Q: The target is the small ribosomal subunit protein bS20 from a Clostridiales bacterium, with this sequence: MVNIKSAAKRARKAAELARRNSSLRSKCRTMVRRFNDLLRQDPSEAEKFFPNVSSALDKAVKKGAIHRNTAARKKSRLARLLHARLEEASGAEREPAQG
The starting design is an 88-residue minibinder: PIEFKIVLVETPPDPDGGPLRAFVVTFPAPNEQGEMEQMEVVVVKDSDDDYMLYGVDPNTGEVSQDVSVLSDDDINALMDLIEEYEAQ

The two are predicted to dock like this:
Amino acid sequence: MVNIKSAAKRARKAAELARRNSSLRSKCRTMVRRFNDLLRQDPSEAEKFFPNVSSALDKAVKKGAIHRNTAARKKSRLARLLHARLEEASGAEREPAQG
Amino acid sequence: PIEFKIVLVETPPDPDGGPLRAFVVTFPAPNEQGEMEQMEVVVVKDSDDDYMLYGVDPNTGEVSQDVSVLSDDDINALMDLIEEYEAQ
């Protein structure tokens, strides 16, 4: 049973532990935002940058800054966005032939 | 199937970080003797949907990064429930 007072103590401790890795999460956040900016501007450059974002997420997992399932979900979402943007860019050359 | 009970607990503001939300999650699970016992984890989520999970030692109340009480499938189910909770 969850007691609100004792739950608050454990929540504060968990948040404290999470804050110890805030620089790793902030780095990931910065890299994801840069990736999203590149997706809008130049998907070829986003493609070149994706391994850096993926590596930053993997490093955050190894250091315990985010859970491995979170990293997997984020990488999958970013990869889908990249694939879609690359098809749009490629389709500007070929899309009339493909439909 | 694990029945999670989830309580959102306000955490103090972080002067250097963004907002963090803490979900205290309790659920029944077998102990070393096979008896059902209430177990606890804390899920911390930031504004970019980064999840951090922490186990709570049932004997000491100590918070750690050991969440071995939950399988990967259980963790995914819990993350899905928290996303539904947040979508309201």
How does it sit?

A: The binder lays its strands along the target's alanine-rich helical face, from A7 to A18, with acidic side chains meeting the target's R10, R19, R25 and R29. Its fourth strand makes a backbone hydrogen bond with the target's loop at H67, and its helix lies against the target's N69 and R73. All the structures and binding changes here come from computation, and none has been checked by measurement.

Q: What does P12F do in the binder's first strand?

A: It is predicted to bind far more tightly. Proline offers a backbone hydrogen bond to the target's R19, whereas phenylalanine lies across the target's A11, R12 and A15, and the binder's P13 takes over the bond. Small alanines leave room for a ring, so burying that surface probably explains the gain. This mutant becomes the template, the design that further mutations build on.

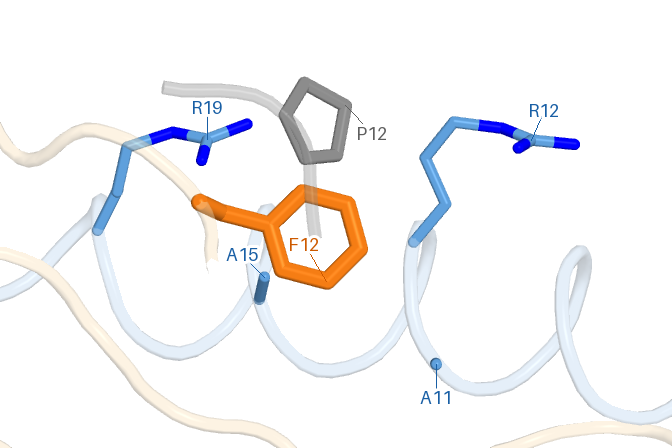
P12F, with the old side chain in gray, the new one in orange, and the target's A11, R12, A15 and R19 in blue. In every panel, a dashed line is a polar contact in that particular model; the discussion ignores those that don't recur across predictions.

Q: What about M52Y in the fourth strand with N76D in the helix?

A: The pair is expected to reduce affinity sharply. Tyrosine keeps methionine's contacts with the target's R25 and I66 but loses A65. Aspartate still hydrogen-bonds to the target's N69 and forms a salt bridge with R73, while the binder's D46 switches from the target's R25 to R29. This mutant alone cannot separate the two mutations.

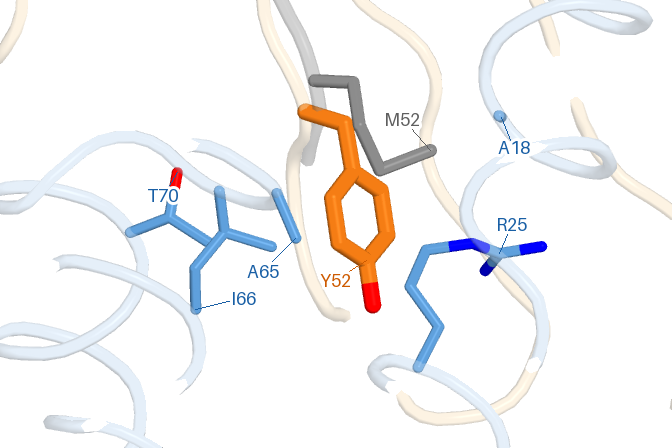
M52Y with the target's A18, R25, A65, I66 and T70.

Q: How do L20F and E40D fare, in the second and third strands?

A: They score below the template. Phenylalanine extends leucine's contact with the target's R19 to A18 and R25. Aspartate, shorter than glutamate, loses the target's V2 and the salt bridge to R10. Either the added bulk or the shortened reach could be responsible.

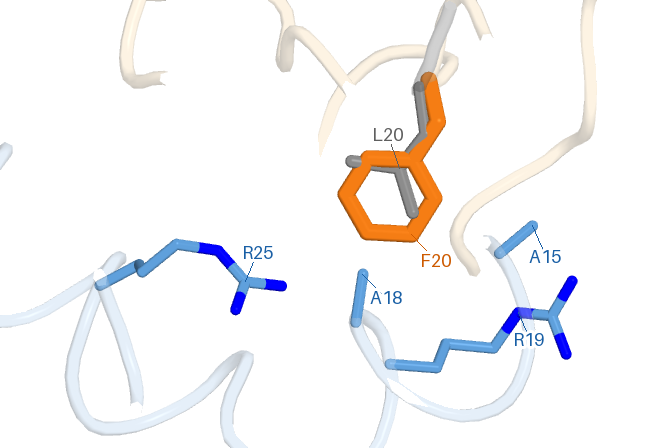
L20F with the target's A15, A18, R19 and R25.

Q: And M52Y by itself?

A: It is predicted to bind much more weakly, so it needs no help from N76D to do harm. Contact with the target's A65 disappears again, as does the salt bridge from the binder's D46 to the target's R25. Flexible methionine probably fits between the target's helix and loop in a way a rigid ring cannot.

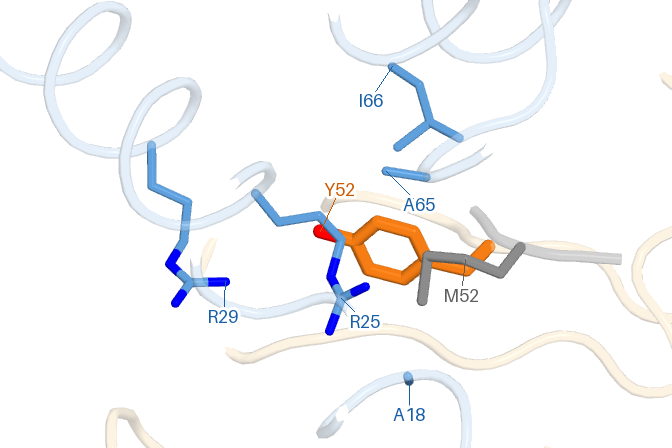
M52Y with the target's A18, R25, R29, A65 and I66.

Q: What happens with V24P in the second strand and E83Q in the helix?

A: Together they are expected to enhance affinity, and both enter the template. Proline covers the target's A7 and A11 just as valine does, while glutamine gives up a salt bridge to the target's R73. The binder's V7, L8 and P15 pick up the target's A7, I4 and S22, respectively. That may reflect better seating, but neither mutation can be credited individually.

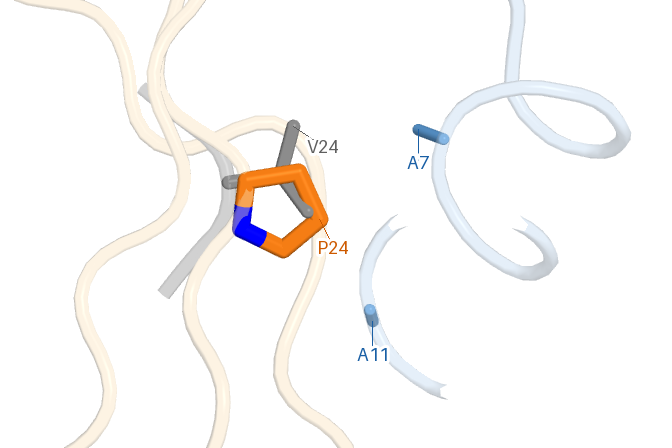
V24P with the target's A7 and A11.

Q: What if the loop residue D48 is changed, as in D48K?

A: That is predicted to be damaging. Aspartate forms a salt bridge with the target's R29 and a backbone hydrogen bond to its K74. Lysine still touches R29 but makes neither bond. The binder's D50 picks up R29, apparently without making up for a positive charge placed beside an arginine.

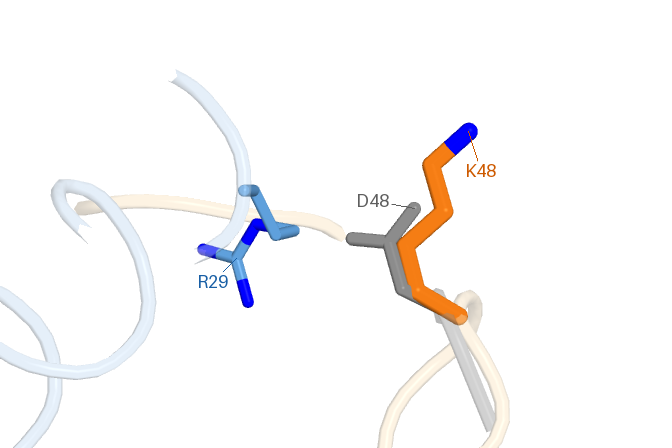
D48K with the target's R29.

Q: How does F12I compare with the template?

A: It scores far below. Of the target's A11, R12 and A15, isoleucine keeps only A15, and the binder's nearby P15 and D16 lose contacts with the target's S22. The branched side chain seems to cover this patch less well than the ring.

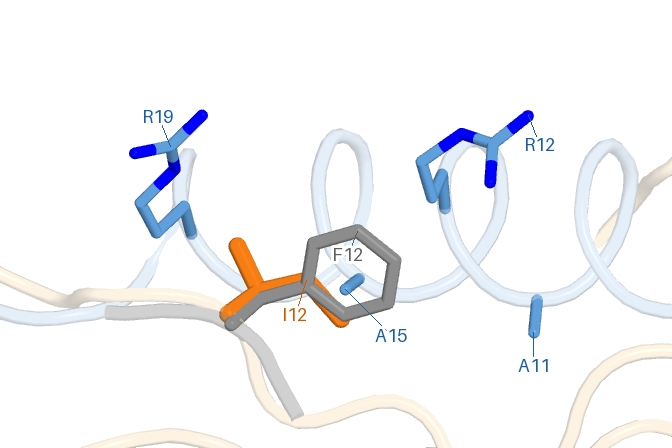
F12I with the target's A11, R12, A15 and R19.

Q: And F12V with Y51H in the fourth strand?

A: A large drop in affinity is expected. Valine reaches the target's R12 and A15 but misses A11. Histidine keeps the backbone hydrogen bond to the target's T70 and loses the one to H67. Reduced coverage and weaker backbone pairing could both contribute.

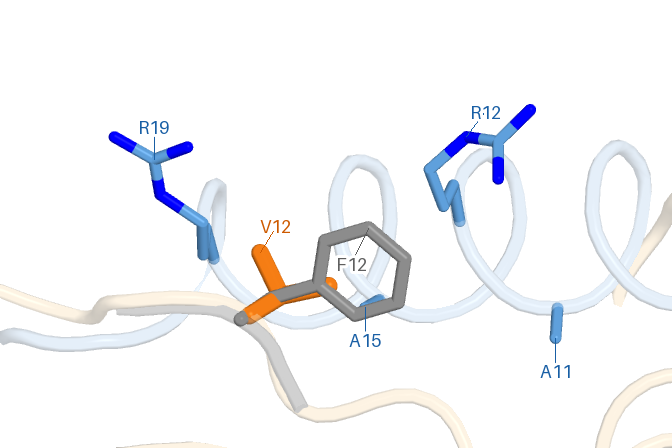
F12V with the target's A11, R12, A15 and R19.

Q: What does V42W do in the third strand?

A: This mutant is predicted to bind far more weakly. Tryptophan adds the target's A11 to valine's contacts with R10 and A14, but the binder's L8, P15 and D16 all lose contacts. So large a ring in the middle of the sheet probably props the binder away from the helix.

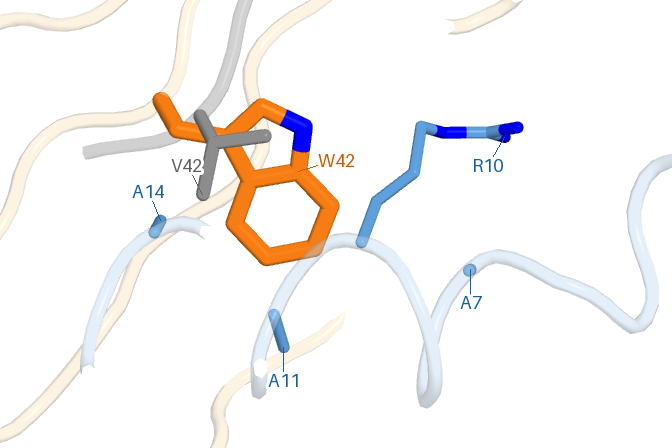
V42W with the target's A7, R10, A11 and A14.

Q: What about Q38F and E40S, both in that strand?

A: They are predicted to be tolerated, with no real gain, so the template stays. Position 38 has no lasting contact with the target as either residue. Serine gives up glutamate's contact with the target's V2 and its salt bridge to R10, which suggests that the bridge is dispensable here.

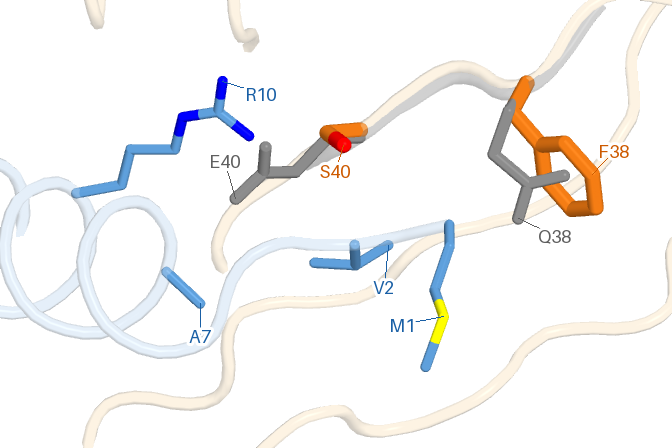
E40S and Q38F with the target's M1, V2, A7 and R10.

Q: How does F12Y fare with D72K in the helix?

A: It scores about level with the template and is not kept. Tyrosine preserves the ring's contacts with the target's A11, R12 and A15 and adds a hydrogen bond to the R12 backbone. Position 72 retains its bond to the target's N69, plausibly because a backbone bond can survive a charge reversal.

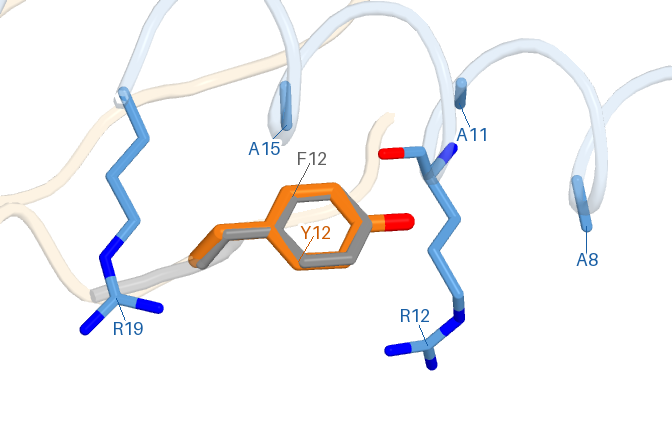
F12Y with the target's A8, A11, R12, A15 and R19.

Q: And L8N in a loop with Y54H in the fourth strand?

A: Affinity is expected to stay much the same, and the template stands. Asparagine only grazes the target's I4, where leucine covers I4, A7 and A8. Histidine keeps the target's A14 and L17 but loses tyrosine's contact and hydrogen bond with A18. The contacts do not explain why these losses cost so little.

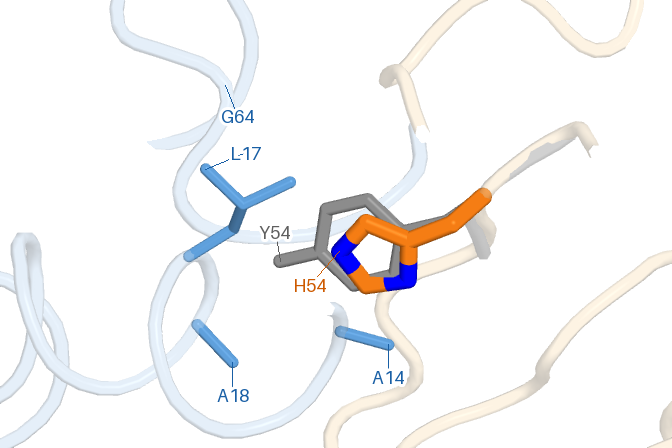
Y54H with the target's A14, L17, A18 and G64.

Q: What comes of the loop mutations V7S and D14Y?

A: They are predicted to be severely damaging. Serine largely loses valine's contact with the target's A7. Tyrosine rests against the target's R19, abandoning aspartate's hydrogen bond to S22 and salt bridge to R25, and the binder's P15 and D16 lose contacts too. The aspartate may anchor this loop, though V7S could share the blame.

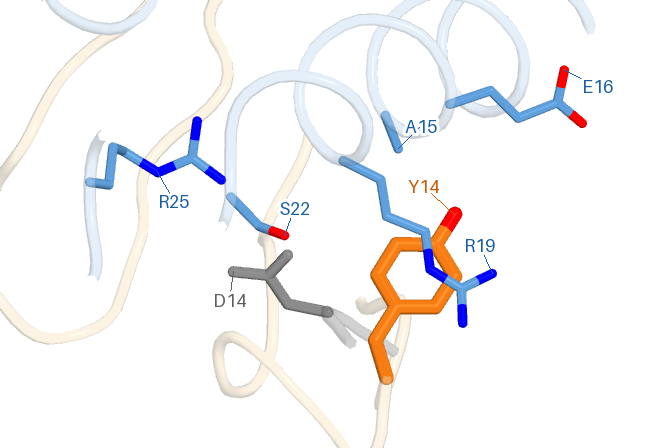
D14Y with the target's A15, E16, R19, S22 and R25.

Q: What does M79R do in the helix?

A: It scores well below the template, a large loss. Methionine nestles against the target's N69, T70 and R73. Arginine gives up that fit and brings its positive charge close to R73, so lost packing and repulsion probably act together.

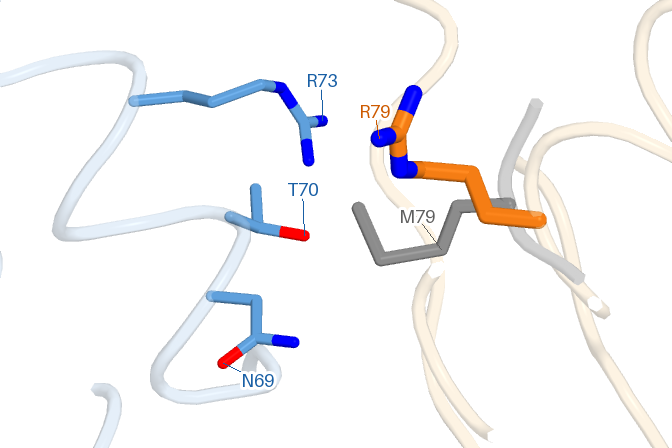
M79R with the target's N69, T70 and R73.

Q: And D50N in the fourth strand?

A: It is predicted to bind more tightly and becomes the template. Asparagine keeps the contact with the target's I66, adds T70, and replaces the salt bridge to K74 with a hydrogen bond. A neutral amide may be easier than a charged group to bury beside isoleucine.

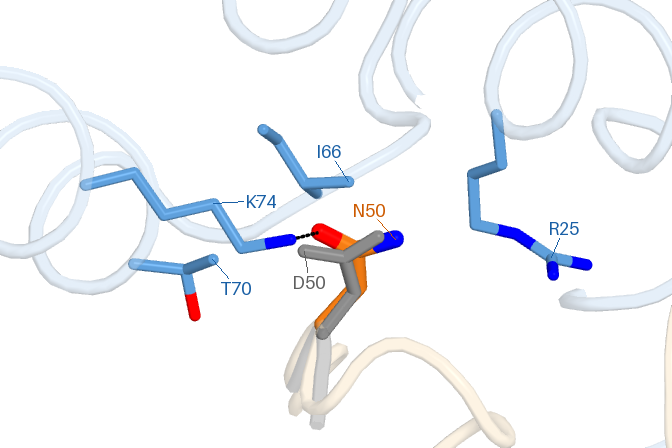
D50N with the target's R25, I66, T70 and K74.

Q: What about V42I with N50W?

A: The combination is expected to reduce affinity. Isoleucine adds the target's A11 to valine's contacts. Tryptophan reaches the target's C28, R29, V32 and L57, but loses T70 and the hydrogen bond to K74, while the binder's V7, P15 and L20 shed contacts. Extra bulk may shift the fit, though neither mutation is isolated.

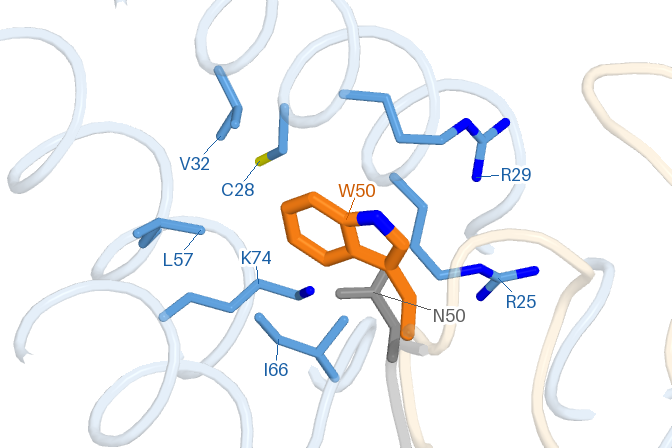
N50W with the target's R25, C28, R29, V32, L57, I66 and K74.

Q: How do D72N and M79V fare in the helix?

A: This mutant is predicted to bind more weakly. Asparagine turns the template's salt bridge with the target's R68 into a hydrogen bond. Valine keeps the target's R73 but falls short of N69 and T70. Since D72K is tolerated alongside F12Y, the shortening at 79 is the likelier cause.

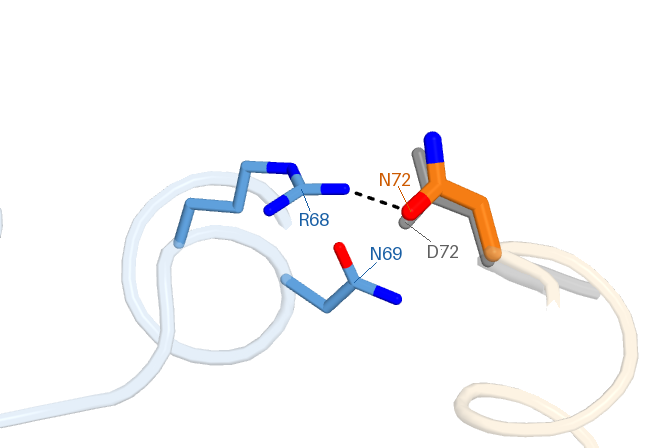
D72N with the target's R68 and N69.

Q: What if P24V restores the original valine?

A: It scores about the same, so proline stays. Both residues cover the target's A7 and A11, although the binder's V7, L8 and E40 lose contacts in the mutant. Proline seems unnecessary here, hinting that E83Q matters to the earlier gain, but the template has changed since then.

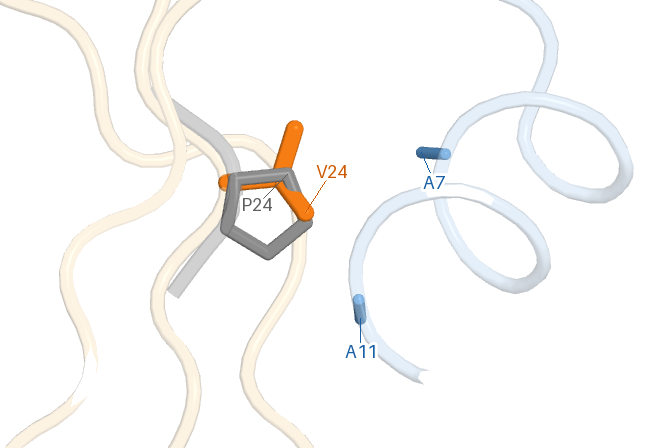
P24V with the target's A7 and A11.

Q: And F12I together with V42I?

A: The pair is predicted to be tolerated, without improvement, and is not kept. I12 leaves the target's A11 and R12 for E16 and R19, retaining A15, while I42 gains A11. F12I alone scores far below the earlier template, so context apparently matters. I42 may cover for the missing ring, but this template also carries D50N.

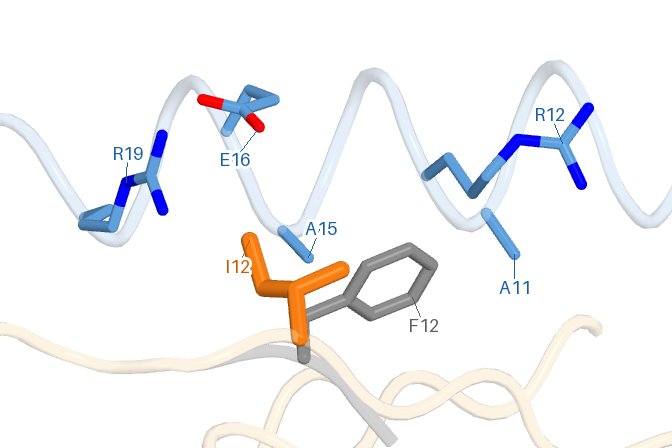
F12I with the target's A11, R12, A15, E16 and R19.

Q: Which design comes out best overall?

A: The one carrying P12F, V24P, D50N and E83Q. It is predicted to bind far more tightly than the starting design, with a confidently modelled interface. Its sequence is: PIEFKIVLVETFPDPDGGPLRAFPVTFPAPNEQGEMEQMEVVVVKDSDDNYMLYGVDPNTGEVSQDVSVLSDDDINALMDLIQEYEAQ

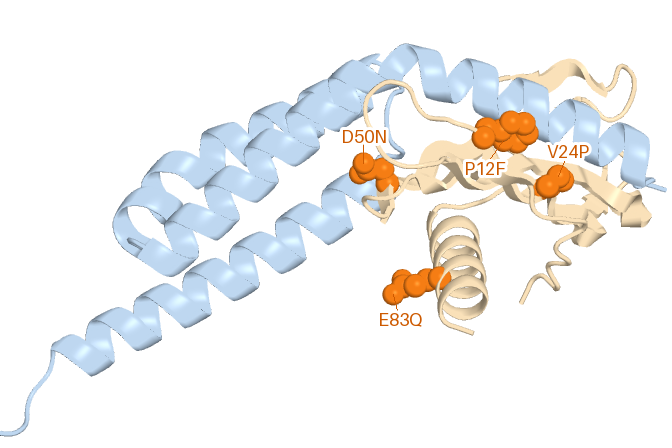
The whole final complex, with the target in pale blue, the binder in pale orange and the side chains that differ from the start as orange spheres.

Q: What does this target want from a binder?

A: Along the target's alanine-rich helix, the predictions favor an aromatic ring at binder position 12, spanning the target's A11, R12 and A15, with compact nonpolar residues at 24 and 42. Near the target's loop, they favor flexible methionine at 52, neutral asparagine at 50, and keeping the backbone pairing of the binder's Y51 with the target's H67. In the binder's helix, they favor methionine at 79 against the target's N69, T70 and R73.

Charge helps selectively in these models. Aspartate is favored at binder position 48 facing the target's R29, and probably at 14 facing R25, whereas the acids at 40, 50 and 83 appear replaceable. The predictions argue against positive charges at 48 and 79, tryptophan at 42, tyrosine at 52, and removing the ring at 12 on its own.